# A nanobody against a PIN domain-containing protein from an unclassified actinomycetote

Target, PIN domain-containing protein: MIFIDTNIFLRYFEREDELVYRKTERLFTEIVNGNVTGISTSLVIAEVIWVLKKFYSWDKEEICNNIELILKTPNIRFKERSILIEAINLYREKNINFIDAYNYFFMRANGIDEIYSFDRDFDELPDIKRLEP

Starting nanobody, numbered sequentially from its first residue: QVQLVESGGGLVQAGGSLRLSCAASGRTFSLMTMAWFRQAPGKEREFVAAVFSNGSTEYADSVKGRFTISRDNAKNTVFLQMNSLKPEDTAVYYCAARRIYRKIFPESRFSYWGQGTQVTVSS

Co-folded model of the target and the binder:
């Protein structure tokens, strides 16, 4: 089992260097075929989303669709896959950033219903209470 | 590894119709973007149509309203229904695939290609 870092996803999505792209494409083909088992983290996913949005100016639809494809790719493991799927769906449908969407579903998955935050976006989310110090 | 095999090309009179098929082998067809390109003699290969994993489609302006792309994930097959054909549609039609969702379609952005099928539209 091999960890997949942020730049592997980014080099695959932004084909700035054809040779590097072909290396990443071969890796994902080996993963899909079951010859390599990858693992990655919610932090890597969040970084990919941020870079695609802020640095490469991808629109939300393209970001969300490609993150869904990663999460559906066989033999790439994520310990928090269910949280990530829910977070991507919320990020797609609401005016909320991905990190806040992730934190909301992390709270739901862990039975946490109160959050200290100055971000009023949480007031729009069901079954949690935003507190200010 | 993805292999793509086109079929359904042939000779047709202007105003007629053809339906192209592309059979895909390999795993994860349902996650791929499938596309048709074409290349007329002496010209560069150009984008015709795409269908994404979520079922949404994009078309080149020259074929909008005349061509329809569709997919059957159960049969690992993509189709191009070509109606109201014109002599300028004469080309070799290629099936292509890639694993990313983008609304830009240069041929260099597709990793897998079929052998092509000839479509000839007589006047």
């Amino acid at each position: 089992m091999i960890f997949i870092d942020t730049n592997i996803f980014l080099r695959y999505f932004e084909r700035e260097d054809e040779l590097v792209y072909r290396k990443t494409e071969r890796l994902f083909t080996e993963i899909v075929n079951g010859n390599v088992t990858g693992i990655s983290t919610s932090l890597v996913i969040a970084e990919v989303i941020w870079v695609l949005k802020k640095f490469y100016s991808w629109d939300k639809e393209e970001i969300c669709n490609n993150i869904e494809l990663i999460l559906k790719t066989p033999n790439i493991r994520f310990k928090e896959r269910s949280i990530l799927i829910e977070a991507i769906n919320l990020y797609r449908e609401k005016n909320i950033n991905f990190i806040d969407a992730y934190n909301y579903f992390f709270m739901r998955a862990n039975g946490i219903d109160e959050i200290y935050s100055f971000d009023r976006d949480f007031d729009e989310l069901p079954d949690i209470k935003r507190l200010e110090p | 590894q993805v292999q793509l095999v086109e079929s359904g090309g042939g000779l047709v009179q202007a105003g007629g119709s053809l339906r192209l098929s592309c059979a895909a082998s390999g795993r994860t067809f349902s996650l791929m973007t499938m596309a048709w390109f074409r290349q007329a003699p002496g010209k560069e290969r150009e984008f015709v149509a795409a269908v994404f994993s979520n079922g949404s489609t994009e078309y080149a302006d020259s074929v909008k309203g005349r061509f329809t792309i569709s997919r059957d994930n159960a049969k690992n097959t993509v189709f191009l229904q070509m109606n109201s054909l014109k002599p300028e549609d004469t080309a070799v039609y290629y099936c292509a695939a890639r694993r990313i969702y983008r609304k830009i379609f240069p041929e260099s952005r597709f990793s897998y290609w079929g052998q092509g099928t000839q479509v000839t539209v007589s006047s």

Structures and outcomes alike are computed, not measured: they are predictions of binding, taken from how a model rates each interface.

## Position 101, in the middle of CDR3

The first mutant is Y101K. In the starting design, the reference for now, Y101 lies against a helical stretch of the target. Its side chain hydrogen-bonds to E61 and packs against E61, E62 and N65, while its backbone hydrogen-bonds to N66. The swap scores far below the reference, which stands. The model finds no reliable placement for K101, so there are no new contacts to read. Lysine offers a positive charge near two acids but no aromatic ring, and losing the ring's packing is the likelier cost.

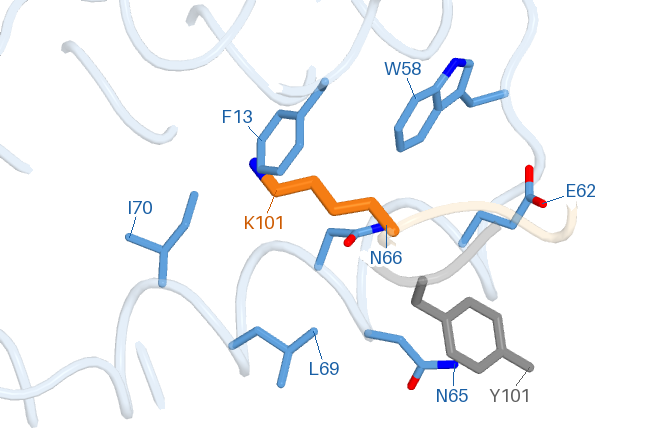
Y101K laid onto the earlier pose, with the old side chain in gray, the new one in orange and target residues, including E62, N65 and N66, in blue. Each close-up shows one of several predicted models, with close polar atoms joined by dashes; the text counts only contacts that most of the models share.

S53N/Y101N returns to the same tyrosine and adds a CDR2 swap at S53, which only grazes the target's L69. A large predicted loss follows, and neither swap is kept. Again the model settles on no dependable pose. Asparagine is polar but much smaller than tyrosine and has no ring, which may explain part of the loss, though the pair cannot be separated.

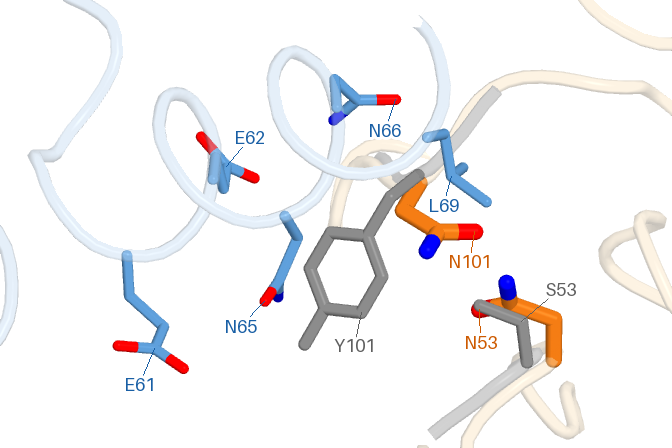
S53N/Y101N, with target residues E61, E62, N65, N66 and L69.

## Positions 28 and 100, in CDR1 and CDR3

T28D/I100Y changes two loops. T28 packs on the target's V32 and P74; I100 rests on the aromatic pair Y12 and F13. The mutant ranks about level with the reference, which is retained. D28 keeps V32 but loses P74, Y100 still covers Y12 and F13, and the binder's R99 gains a hydrogen bond to T29. Tyrosine is aromatic and can plausibly stand in for isoleucine against two aromatic residues.

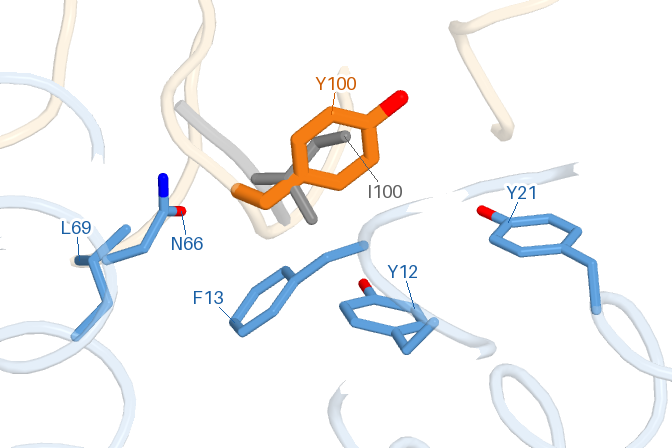
I100Y from the double mutant, beside target residues Y12 and F13.

T28V/I100N tests the same two positions with different chemistry, against the same T28 and I100 contacts. It is computed to be far less favorable, and the reference stays. No trustworthy pose emerges for either new residue. Asparagine's polar side chain probably suits Y12 and F13 less well than isoleucine does, but valine's share in the loss is unknown.

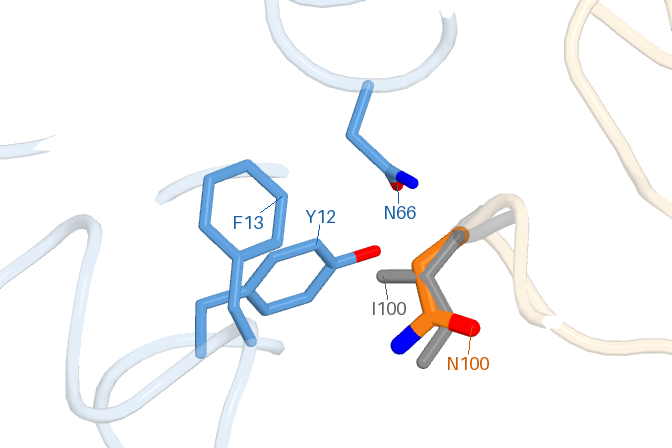
I100N from the double mutant, near target residues Y12, F13 and N66.

## Positions 31, 54 and 110, around the CDR3 core

F110W enlarges an aromatic residue late in CDR3, where F110 makes only slight contact with the target's R15. The outcome is a near tie, and the swap is not carried forward. W110 touches R15 just as lightly, while the binder's R27 gains packing on V32 and N33. With so little contact before or after, a small effect is unsurprising.

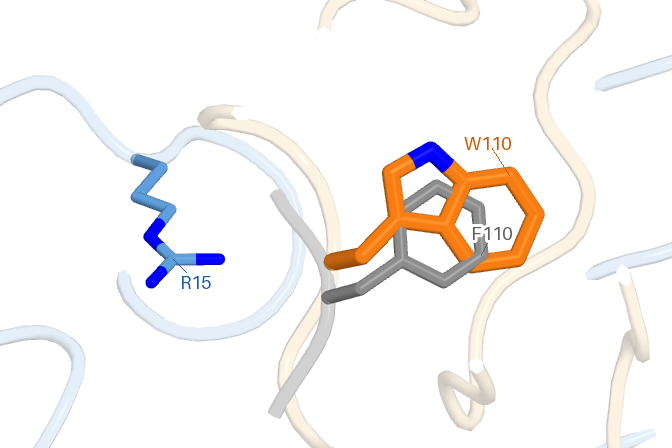
F110W, with target residue R15.

L31Y/I100E pairs CDR1 with CDR3. L31 packs on L69 and the aliphatic part of K72; I100 sits on Y12 and F13. The mutant ranks far worse, leaving the reference unchanged. The model commits to no pose for it. A negative charge beside Y12 and F13 is a plausible problem, but L31Y may contribute as well.

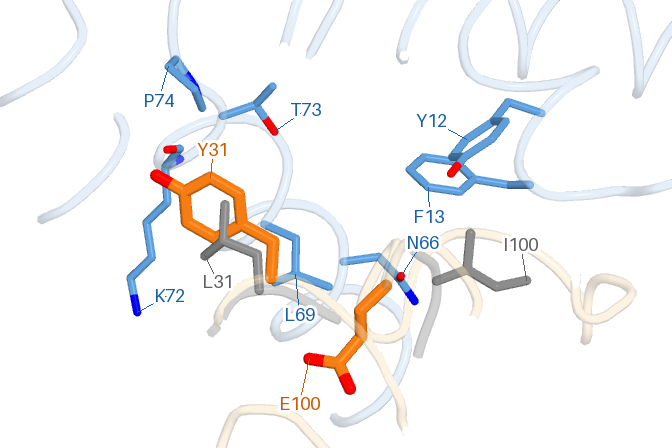
L31Y/I100E laid onto the earlier pose, with target residues including Y12, F13, L69 and K72.

N54D/F110L alters two residues at the edge of the contact: N54, in CDR2, brushes N65, and F110 brushes R15. The pair is computed to be far less favorable, so both swaps are dropped. The new side chains have no well-defined placement, and the old contacts are too slight to explain so large a loss.

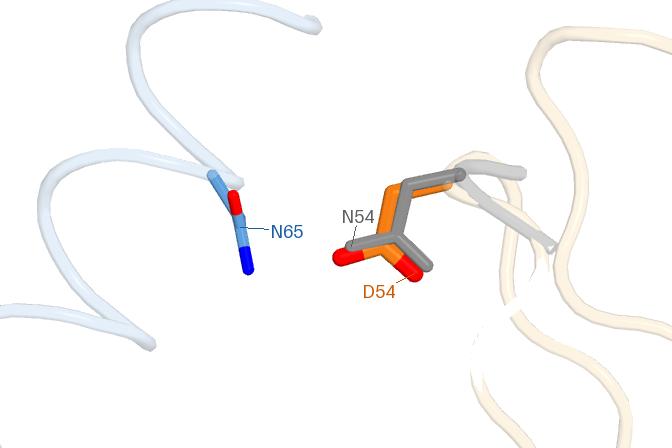
N54D from the double mutant, laid onto the earlier pose near target residue N65.

## Position 111, at the end of CDR3

S111D swaps a small polar residue for an acid. S111 hydrogen-bonds to the target's Y21 and packs on E25. The mutant ranks better and becomes the reference, so D111 is carried forward. D111 keeps the hydrogen bond to Y21, packs on that residue and forms salt bridges with R15 and R22. Opposite charges probably account for the gain, apparently outweighing the nearby like charge of E25.

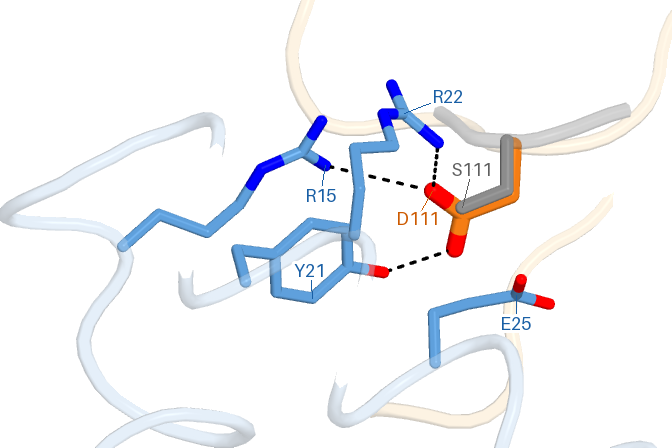
S111D, with target residues R15, Y21, R22 and E25.

N54Q/Y101N, built on the new reference, pairs a longer amide in CDR2 with asparagine in CDR3. N54 still only grazes N65, and Y101 still holds E61, E62, N65 and, through its backbone, N66. The mutant scores far below the reference, which stands. Q54 grazes N65 as before; N101 keeps N65 and the backbone bond to N66 but loses both glutamates. That lost contact is the likelier cause, though the swaps came together.

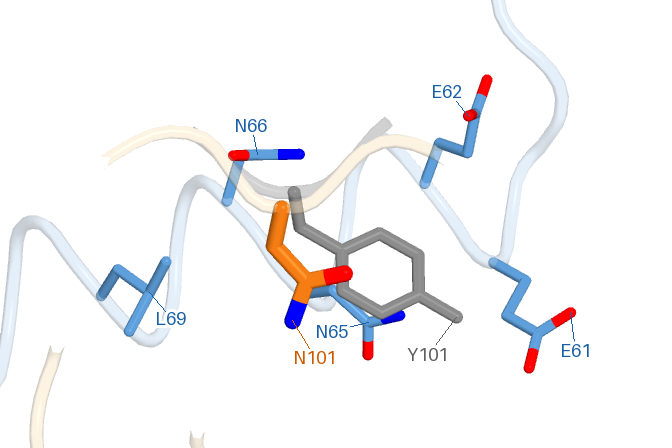
Y101N from the double mutant, with target residues E61, E62, N65, N66 and L69.

I100V/D111L trims the residue on Y12 and F13 and replaces the acid that contacts R15, Y21 and R22. This is a predicted loss, and the reference is kept. V100 still packs on both aromatics. L111 packs on Y21, R22 and E25 but cannot form salt bridges or a side-chain hydrogen bond, which is probably the main cost.

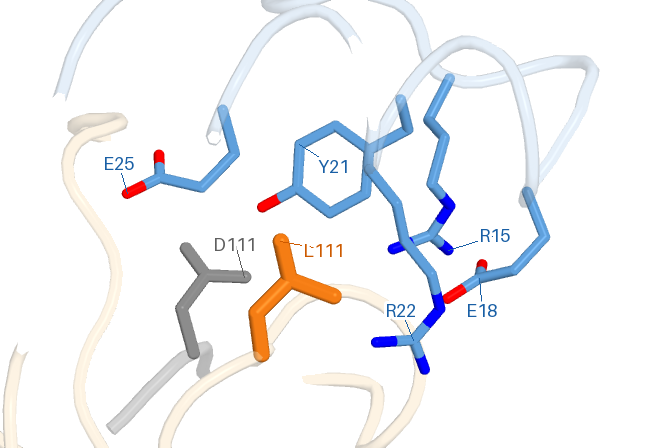
D111L from the double mutant, among target residues R15, Y21, R22 and E25.

## Position 99 and the binder's small residues

R99Y replaces an arginine in CDR3 that, in the reference, forms a salt bridge with the target's E25 and a hydrogen bond to T29. The swap is computed to be far less favorable and is rejected. Y99 makes only light contact with Y12, N66 and L69, and the binder's L31 loses its packing on L69. Tyrosine carries no positive charge to pair with E25, a likely reason for the drop.

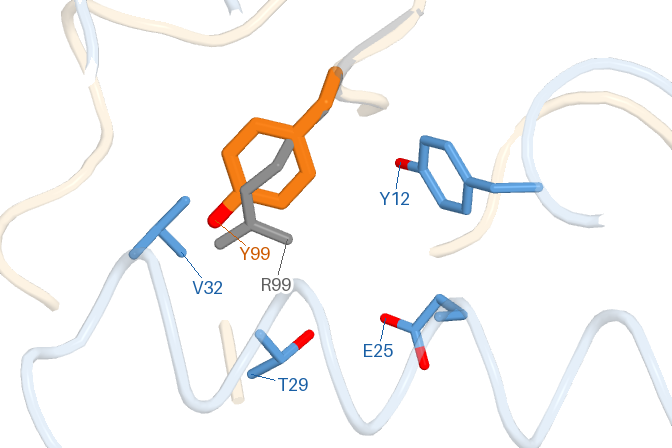
R99Y, with target residues Y12, E25, T29 and V32.

T28G/S53A shortens two side chains. T28 packs on V32 and P74, while S53 barely reaches L69. The mutant scores above the reference and replaces it, carrying both swaps forward. G28 now merely grazes V32, A53 still skims L69, and R99 gains packing on T29. The contacts do not clearly explain the gain, nor show which swap matters.

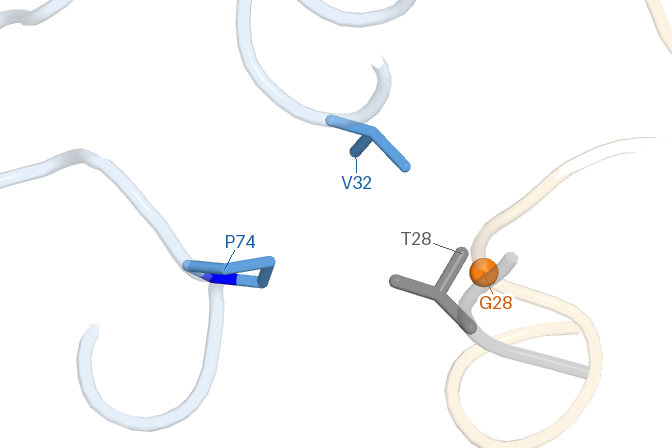
T28G from the double mutant, with target residues V32 and P74.

S30D/P106E places an acid in CDR1 and another in CDR3, at positions with no steady target contact. The pair brings a predicted gain and becomes the reference, with both swaps retained. Neither new acid makes steady contact either. Elsewhere, R99 gains a hydrogen bond to the backbone of E25, while I100 loses packing on F13 and Y101 on E61. These mixed changes leave the gain unexplained.

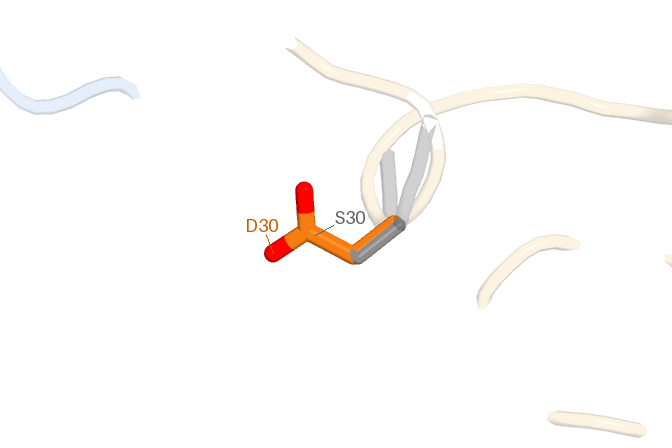
S30D from the double mutant, where no target residue is close enough to be drawn.

## Position 111 again, with CDR1

D111M tests the acid's position alone. In the current reference D111 has a salt bridge with R15 and both hydrogen-bonds to and packs on Y21, with E25's like charge nearby. The mutant ranks far worse, and D111 remains. M111 packs on R22 and E25; R99 adds packing on Y12 and E25 but loses its bond to E25's backbone. Methionine is uncharged, so the lost pairing with R15 is a likely cause.

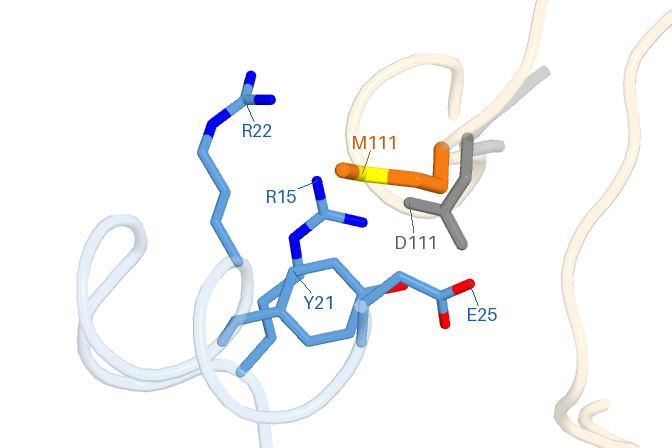
D111M, with target residues R15, Y21, R22 and E25.

R27I/L31W changes two CDR1 residues. R27 hydrogen-bonds to the backbone of N33 and packs on that residue; L31 packs on K72. A large predicted loss results, and the reference is unchanged. I27 packs on V32 and N33, and W31 on L69 and P74. Isoleucine cannot replace arginine's hydrogen bond, which may matter, but the effect of tryptophan is not isolated.

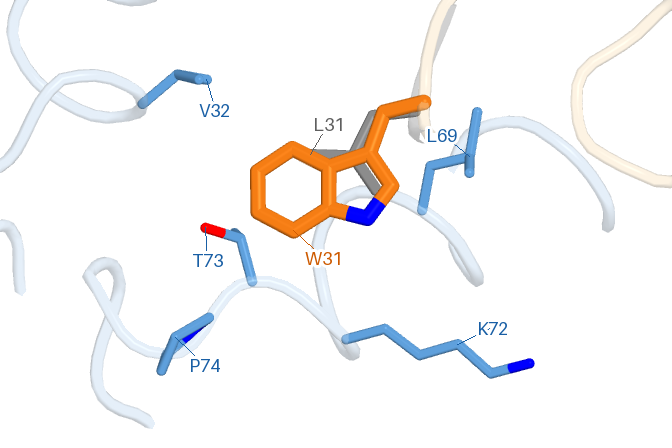
L31W from the double mutant, with target residues V32, L69, K72, T73 and P74.

L31T/D111Y combines a smaller, more polar residue at L31, which packs on K72, with an aromatic one at D111, which holds R15 and Y21. It scores far below the reference, and neither swap is adopted. T31 packs on L69, and Y111 on Y21, R22 and E25, but the salt bridge with R15 is gone. That loss fits the result, although L31T may add to it.

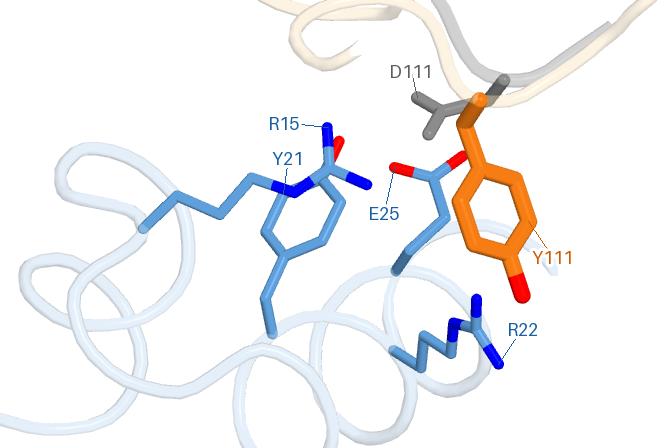
D111Y from the double mutant, with target residues R15, Y21, R22 and E25.

The best design carries T28G/S30D/S53A/P106E/S111D and ranks far better than the start: QVQLVESGGGLVQAGGSLRLSCAASGRGFDLMTMAWFRQAPGKEREFVAAVFANGSTEYADSVKGRFTISRDNAKNTVFLQMNSLKPEDTAVYYCAARRIYRKIFEESRFDYWGQGTQVTVSS

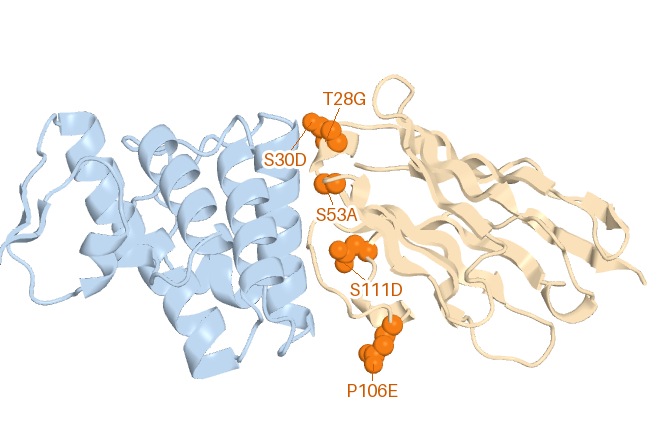
The whole final complex, with the target in pale blue, the binder in pale orange and the side chains that differ from the start as orange spheres.

## What this target wants from a binder

The predictions favor a CDR3 that matches the target's charges. Position 111 wants a short acid facing R15 and Y21; methionine alone is far worse, and leucine and tyrosine also fall short in pairs. Position 99 wants arginine for E25 and T29, not tyrosine. Position 101 wants tyrosine against E61, E62 and N65: lysine fails alone, asparagine in two different pairs. R102 and K103 form salt bridges with E14, E61 and E62 and are sensible to keep, though neither was varied.

Position 100 seems to need a hydrophobic or aromatic side chain on Y12 and F13. Asparagine and glutamate there are best avoided, though both were tested only in pairs. In CDR1, keeping R27 and L31 is the cautious choice, since every mutant that changed them lost heavily, always with a second swap. The gains from T28G/S53A and S30D/P106E belong to the pairs, and their contacts give no firm rule.